Scientist: The target is a toxin-antitoxin system YwqK family antitoxin from Cytophagales.

Its sequence is: MRLKKHLLFSLGLFLSISVTAQAQAVKKDYYPDGKVKRTFDVITKNGKGAGLVTLFAKNGKINQMQVVNDQGIANGPFSAFYTQGANKLQMFGSFKNSKVDGRIVTFHQDTGNIEVVGFYRNGKKAGKWMLYDKNGKFVKSKIYN

The starting minibinder is: MSENAKKFIKALYEIKKKAKKSDDKELKEILKDFLEKNKFEILMLAGGSSDKELEKIYKKVVK

A model of the two together, with the target as the first chain:
């Protein structure tokens, strides 16, 4: 199963709130049934708000985590997880200004071995993309412009 | 450090473990380069932690 999304922020802030968010405050968003959908953790000590956004699946398992800058823009590494089974690592990569940019790596769910190694530039596939089987053996590659 | 930050750091550690295990030289360099390019953000996650053990894991991931 591929990570299909840029569903990261497709849903807006939900109703749990009486709190007007200023910047950098810890925030939680919820699904309509009250389960947590998104959290934000401040990860700098000087009040400048680099942070970690965590997105949850409806079953409560972590779906994605993204490093964001002090304006809440995804900029830096992200990770994604299979939300079925043991919640294993599915993918890692980087965002630049909320677009996937740079190296991307995916993992087979059953073995945890690397599946795909690729690269994005300006939100589009670029460069050499390599596919590996469940045993870690190289299968094929393709080059994108 | 929050539990979410711990999970993120552990994910990065798994990347480093895969790089060390691989016989594929190109793959090893790609994974090492990814960790190096994200060093500042990794430091932020670990440096904000109250968990000294996870800070130790972070140092292993970066180096």

Colleague: All structures and effects on binding here are computed predictions, not measurements.

Scientist: Where does the binder change F8E belong: stronger binder, weaker binder, or no change?

Colleague: A far weaker binder, by prediction. Phe8, on the binder's first helix, sits against target Leu52, Met65, Val67, Pro77, Phe78 and Ser79. Glutamate keeps only Met65 and picks up target Phe92. Placing a charge in this largely nonpolar patch is probably costly. The starting design remains the parent, the best so far, on which the next variant is built.

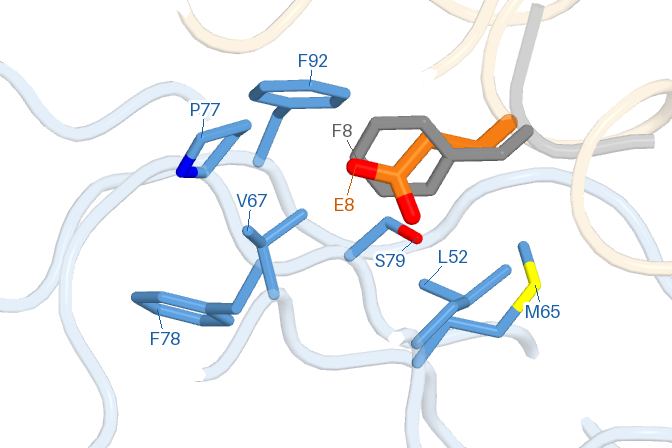
F8E with target Leu52, Met65, Val67 and Phe78, showing the old side chain in gray, the new in orange and target residues in blue. In every panel, a dashed line is a polar contact in that particular model; the text counts only contacts that most of the models share.

Scientist: Does the A5L variant enhance binding?

Colleague: No, predicted binding is essentially unaltered. Ala5, on the first helix, only grazes target Leu52. Leucine makes fuller contact with it, but to no evident benefit, so alanine stays.

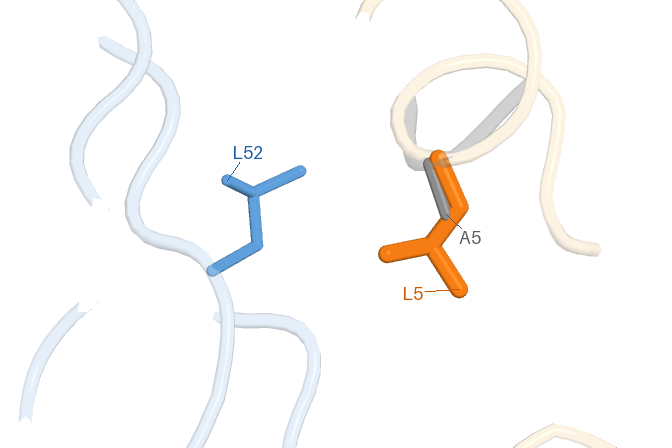
A5L beside target Leu52.

Scientist: Does I30E make the binder less effective?

Colleague: Yes, less effective in the prediction. Ile30, on the binder's second helix, rests against target Arg103 and Val117. Glutamate forms a salt bridge with Arg103 but loses Val117, which suggests that the charge pair does not repay the lost nonpolar packing.

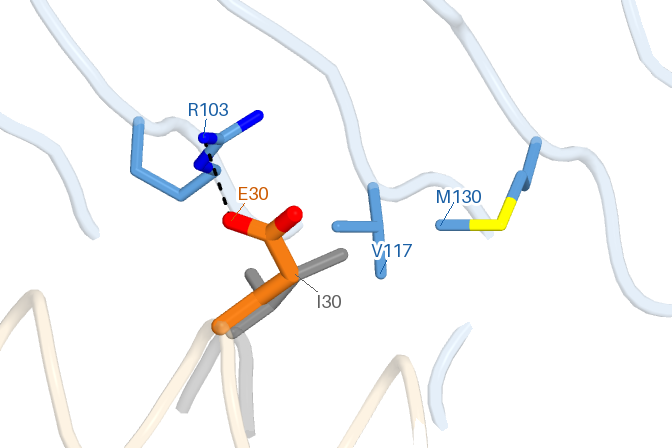
I30E with target Arg103, Val117 and Met130.

Scientist: Would K7I bind more weakly than the parent, or more strongly?

Colleague: Probably neither; they are modelled as roughly equal. Lysine and isoleucine at this first-helix position both touch target Ile62, Met65 and Phe81, so lysine's carbon chain may matter more than its charge. The parent keeps Lys7.

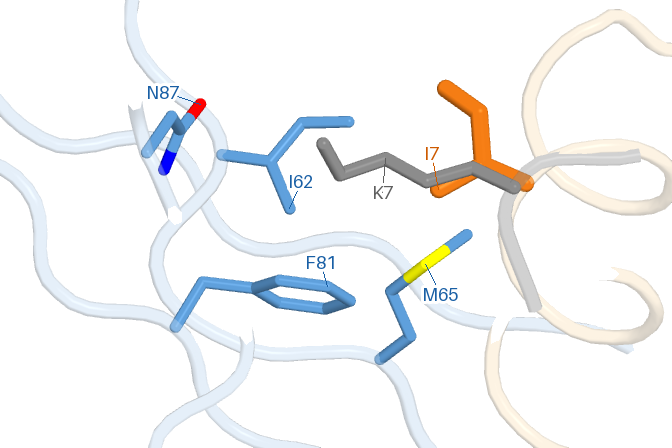
K7I with target Ile62, Met65 and Phe81.

Scientist: How does A11V/K37I/E41W affect affinity?

Colleague: Predicted affinity increases, and this variant becomes the parent. On the first helix, Val11 keeps alanine's contacts with target Phe81 and Leu89 and adds Phe92. On the second, Trp41 meets target Val67, Gly76 and Pro77 as glutamate does, but offers a broad, uncharged ring. Binder position 37 has no stable contact either way. Better nonpolar packing is plausible, though no single change can take the credit.

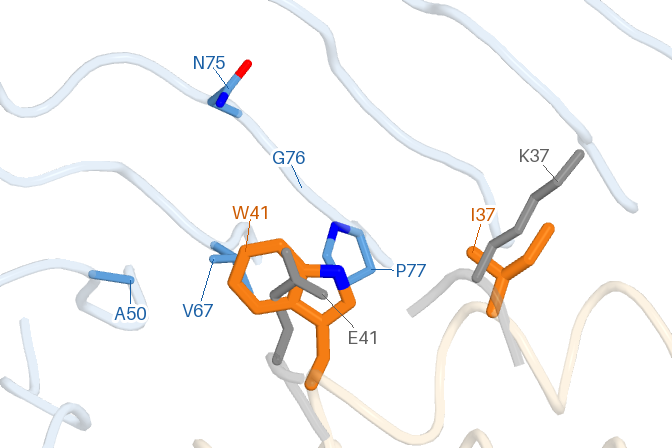
E41W and K37I, with target Val67, Gly76 and Pro77.

Scientist: Is L27Q a stronger binder, a weaker one, or no different?

Colleague: Much weaker, as computed. Leu27, on the second helix, lies against target Ile114 and Tyr132. Glutamine reaches both too, so the likely trouble is a polar amide on a surface that suits hydrocarbon.

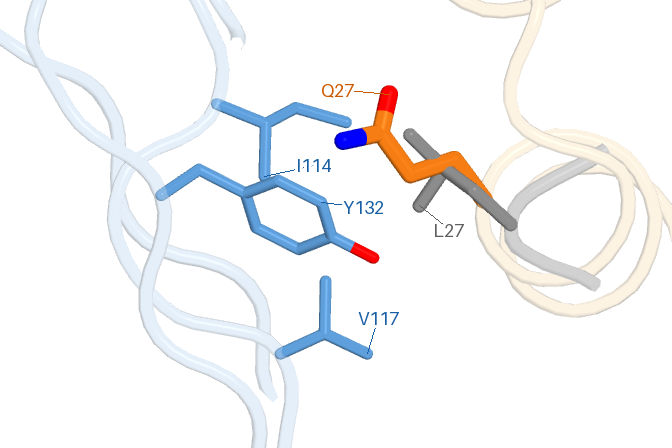
L27Q with target Ile114, Val117 and Tyr132.

Scientist: Does A5I improve binding?

Colleague: Yes, it is predicted to, and it joins the parent. Where alanine only brushes target Leu52, isoleucine settles against Asp41, Ile43 and Leu52. Leucine reaches only Leu52 and brings no gain, so branching near the backbone may fit better, although those two variants have different parents.

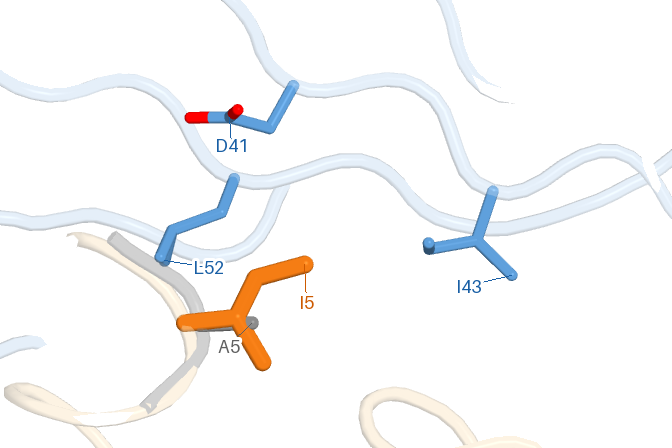
A5I with target Asp41, Ile43 and Leu52.

Scientist: Does K7V/N38M/W41V leave the binder less effective?

Colleague: Yes, far less effective in the model. Binder Val7 keeps lysine's partners, and Met38 on the second helix contacts target Pro77 more fully than asparagine does. Binder Val41 retains target Val67 and Pro77 but loses Gly76, and the whole binder shifts position. Removing the large ring may contribute, but the changes cannot be separated.

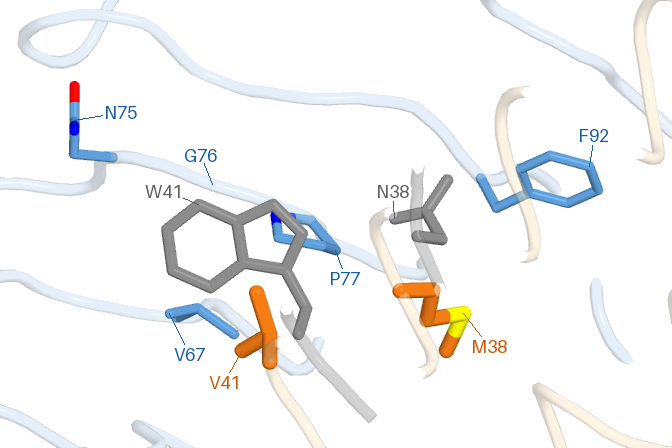
W41V and N38M with target Val67, Gly76, Pro77 and Phe92.

Scientist: With Ile5 now in the parent, would L27Q bind more weakly or more strongly?

Colleague: Far more weakly, the prediction says. Here binder Leu27 touches target Val117 as well as Ile114 and Tyr132, and glutamine loses Val117. A large penalty in both backgrounds points to a need for a nonpolar side chain.

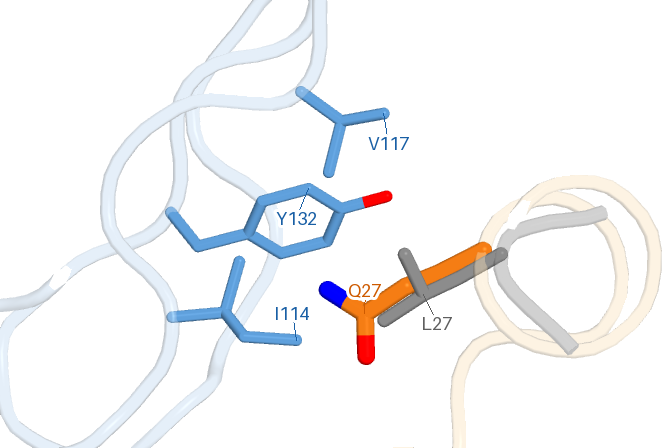
L27Q beside target Ile114, Val117 and Tyr132.

Scientist: What does S2T do to affinity?

Colleague: Nothing discernible in the prediction. Ser2, in the loop before the binder's first helix, hydrogen-bonds to target Asp41. Threonine preserves that bond and adds some packing against the same residue, but the change is not kept.

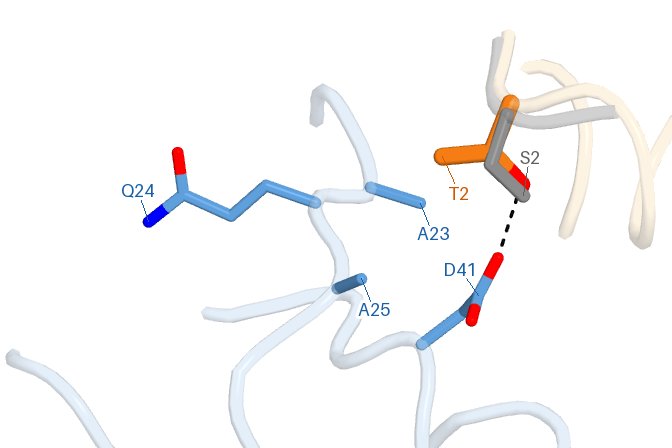
S2T with target Ala23, Gln24, Ala25 and Asp41.

Scientist: How would you class F8M: stronger, weaker, or unchanged?

Colleague: Weaker, by prediction. Methionine retains most of binder Phe8's partners but loses target Val67 and Ser79. Its nonpolar chain seems better tolerated than glutamate, yet probably fills the site less well than the flat aromatic ring.

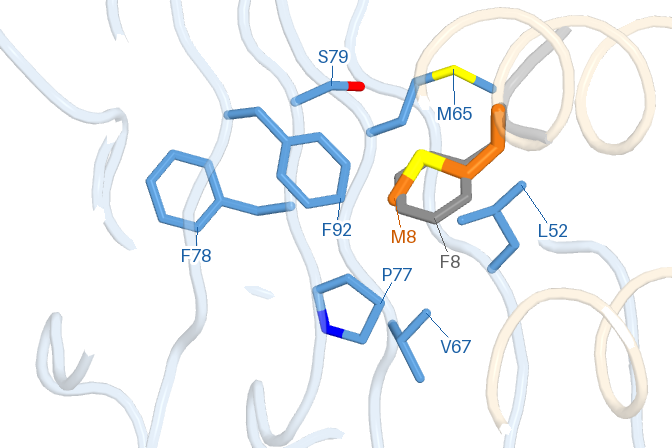
F8M with target Leu52, Met65, Val67, Ser79 and Phe92.

Scientist: Does I5T/L43F/L45K enhance binding?

Colleague: No, it sharply reduces predicted binding. Threonine only skims target Asp41, Ile43 and Leu52, where binder Ile5 sits snugly. On the binder's second helix, Phe43 loses leucine's faint contact with target Lys45, while the new lysine at binder position 45 trades target Val67 for Ile43. Looser packing at position 5 is one plausible cause, but it is not isolated.

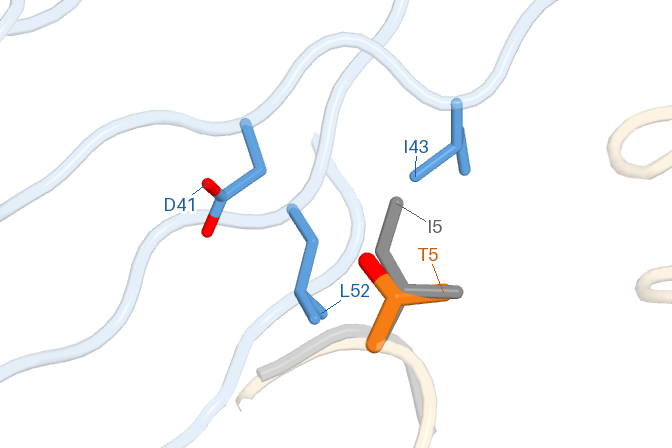
I5T with target Asp41, Ile43 and Leu52.

Scientist: Is the binder less effective with D24E?

Colleague: Yes, it is expected to be far less effective. Asp24, in the loop between the binder's helices, touches and hydrogen-bonds to target Tyr132, and so does glutamate. Nearby, however, binder Glu26 loses its packing against target Lys128 and Met130. The extra methylene may disturb the local geometry, though the contacts hardly explain so large a drop.

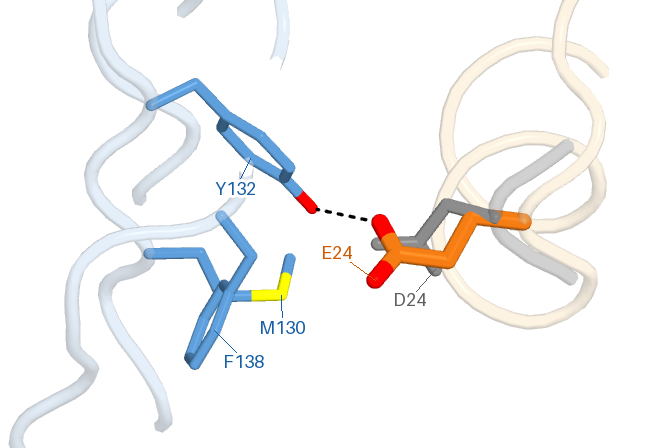
D24E with target Met130, Tyr132 and Phe138.

Scientist: Would L43Y bind more weakly than the parent, or more strongly?

Colleague: More weakly, going by the prediction. Binder Leu43 just brushes target Lys45, and tyrosine finds no lasting partner. Binder Ile5 also loses touch with target Ile43, but the contacts offer no clear explanation.

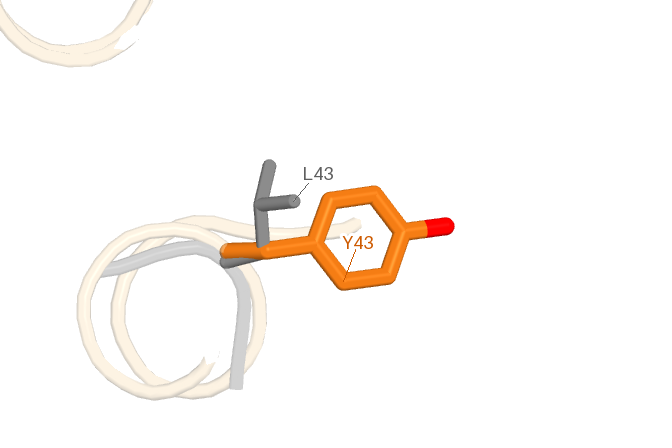
L43Y, with no target residue near enough to be drawn.

Scientist: What is the effect of I15E/E26V/L27H on affinity?

Colleague: Computed affinity falls steeply. On the first helix, Ile15 touches target Phe92 and Phe107; glutamate exchanges Phe92 for Leu89 and brings a charge to a nonpolar surface. On the second, Val26 gives up glutamate's salt bridge to target Lys128 and its contact with Met130. Binder His27 keeps target Ile114 but loses Val117 and Tyr132. Any of these could contribute.

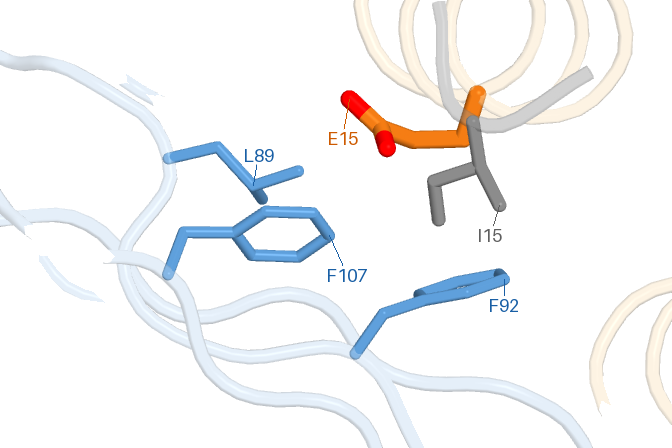
I15E with target Leu89, Phe92 and Phe107.

Scientist: Which bin does K18R/D24Y/E26D fall into: stronger, weaker, or no change?

Colleague: Much weaker, as modelled. On the first helix, Arg18 keeps target Phe107 but loses lysine's contact with Ile114 and its hydrogen bond to the Gly112 backbone. Binder Tyr24 spreads over target Ile114, Met130 and Tyr132, without aspartate's hydrogen bond. The shorter binder Asp26 no longer bridges to target Lys128. Added bulk apparently cannot replace these polar links, though each change's share is unknown.

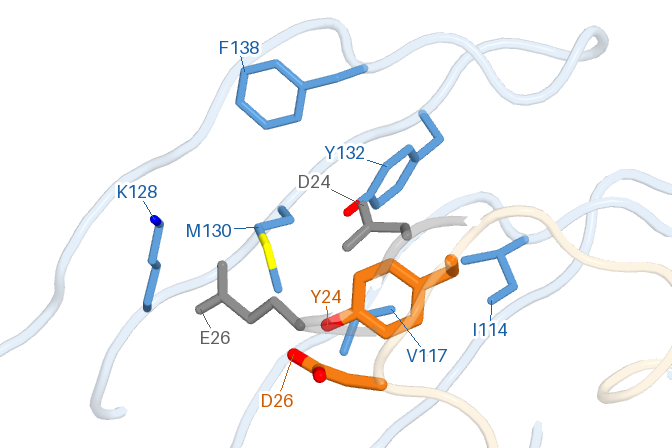
D24Y and E26D with target Ile114, Lys128, Met130 and Tyr132.

Scientist: Does F34I enhance binding?

Colleague: Yes, predicted binding improves, and the change is kept. On the second helix, isoleucine meets target Phe92 and Arg103, just as phenylalanine does. Elsewhere, binder Val11, Leu31 and Asn38 gain contacts with target Ser79, Ile114 and Phe92 respectively, while binder Phe8 and Ile15 lose some. The smaller side chain may let the helices settle differently, but the contacts leave the reason open.

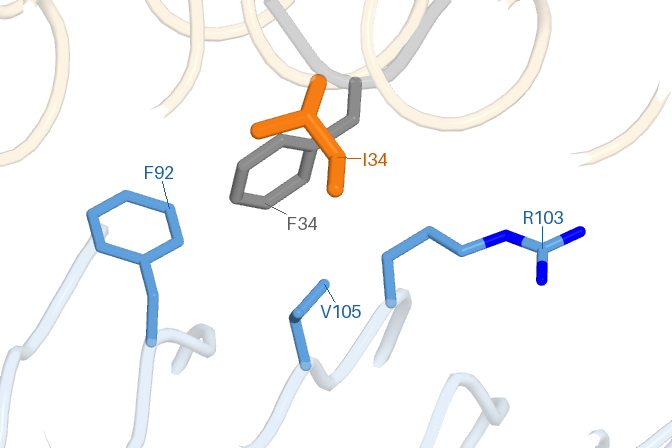
F34I with target Phe92, Arg103 and Val105.

Scientist: Which design is best overall?

Colleague: The one carrying A5I/A11V/F34I/K37I/E41W. It is predicted to bind far better than the starting design, with a confidently modelled interface.

Its sequence is: MSENIKKFIKVLYEIKKKAKKSDDKELKEILKDILEINKFWILMLAGGSSDKELEKIYKKVVK

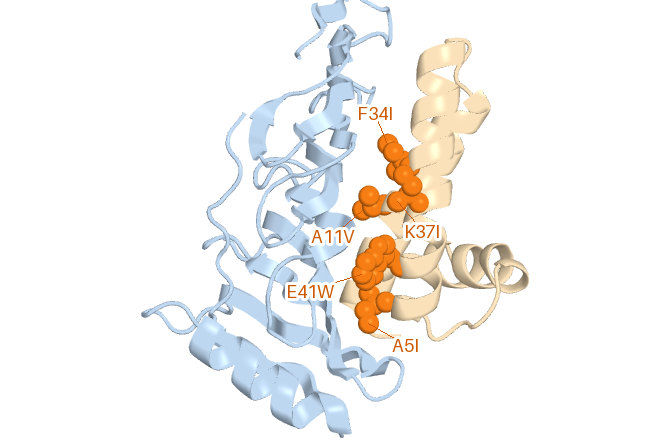
The final complex, with the target pale blue, the binder pale orange and side chains that differ from the start as orange spheres.

Scientist: So what does this target want from a binder?

Colleague: The predictions favor two helices laying nonpolar side chains across the target's strands. On the first, they favor aromatic Phe8 in the patch around target Leu52, Met65 and Val67, and branched Ile5 beside target Asp41 and Ile43. On the second, they favor aliphatic Leu27, Ile30 and Ile34, which together cover target Ile114, Tyr132, Val117, Arg103 and Phe92. Binder Val11, Ile37 and Trp41 are supported only as a group.

Around that core, the favored designs keep three polar links: binder Asp24 to target Tyr132, binder Glu26 to target Lys128, and binder Lys18 to the backbone of target Gly112. Only Asp24 is changed alone, and even glutamate is a poor substitute. By contrast, the binder tolerates threonine at position 2 and isoleucine at 7.

The predictions argue against glutamate at binder positions 8 and 30, methionine at 8, glutamine at 27 and tyrosine at 43. They favor a side chain that matches the shape and polarity of its site over one that merely adds bulk or a salt bridge.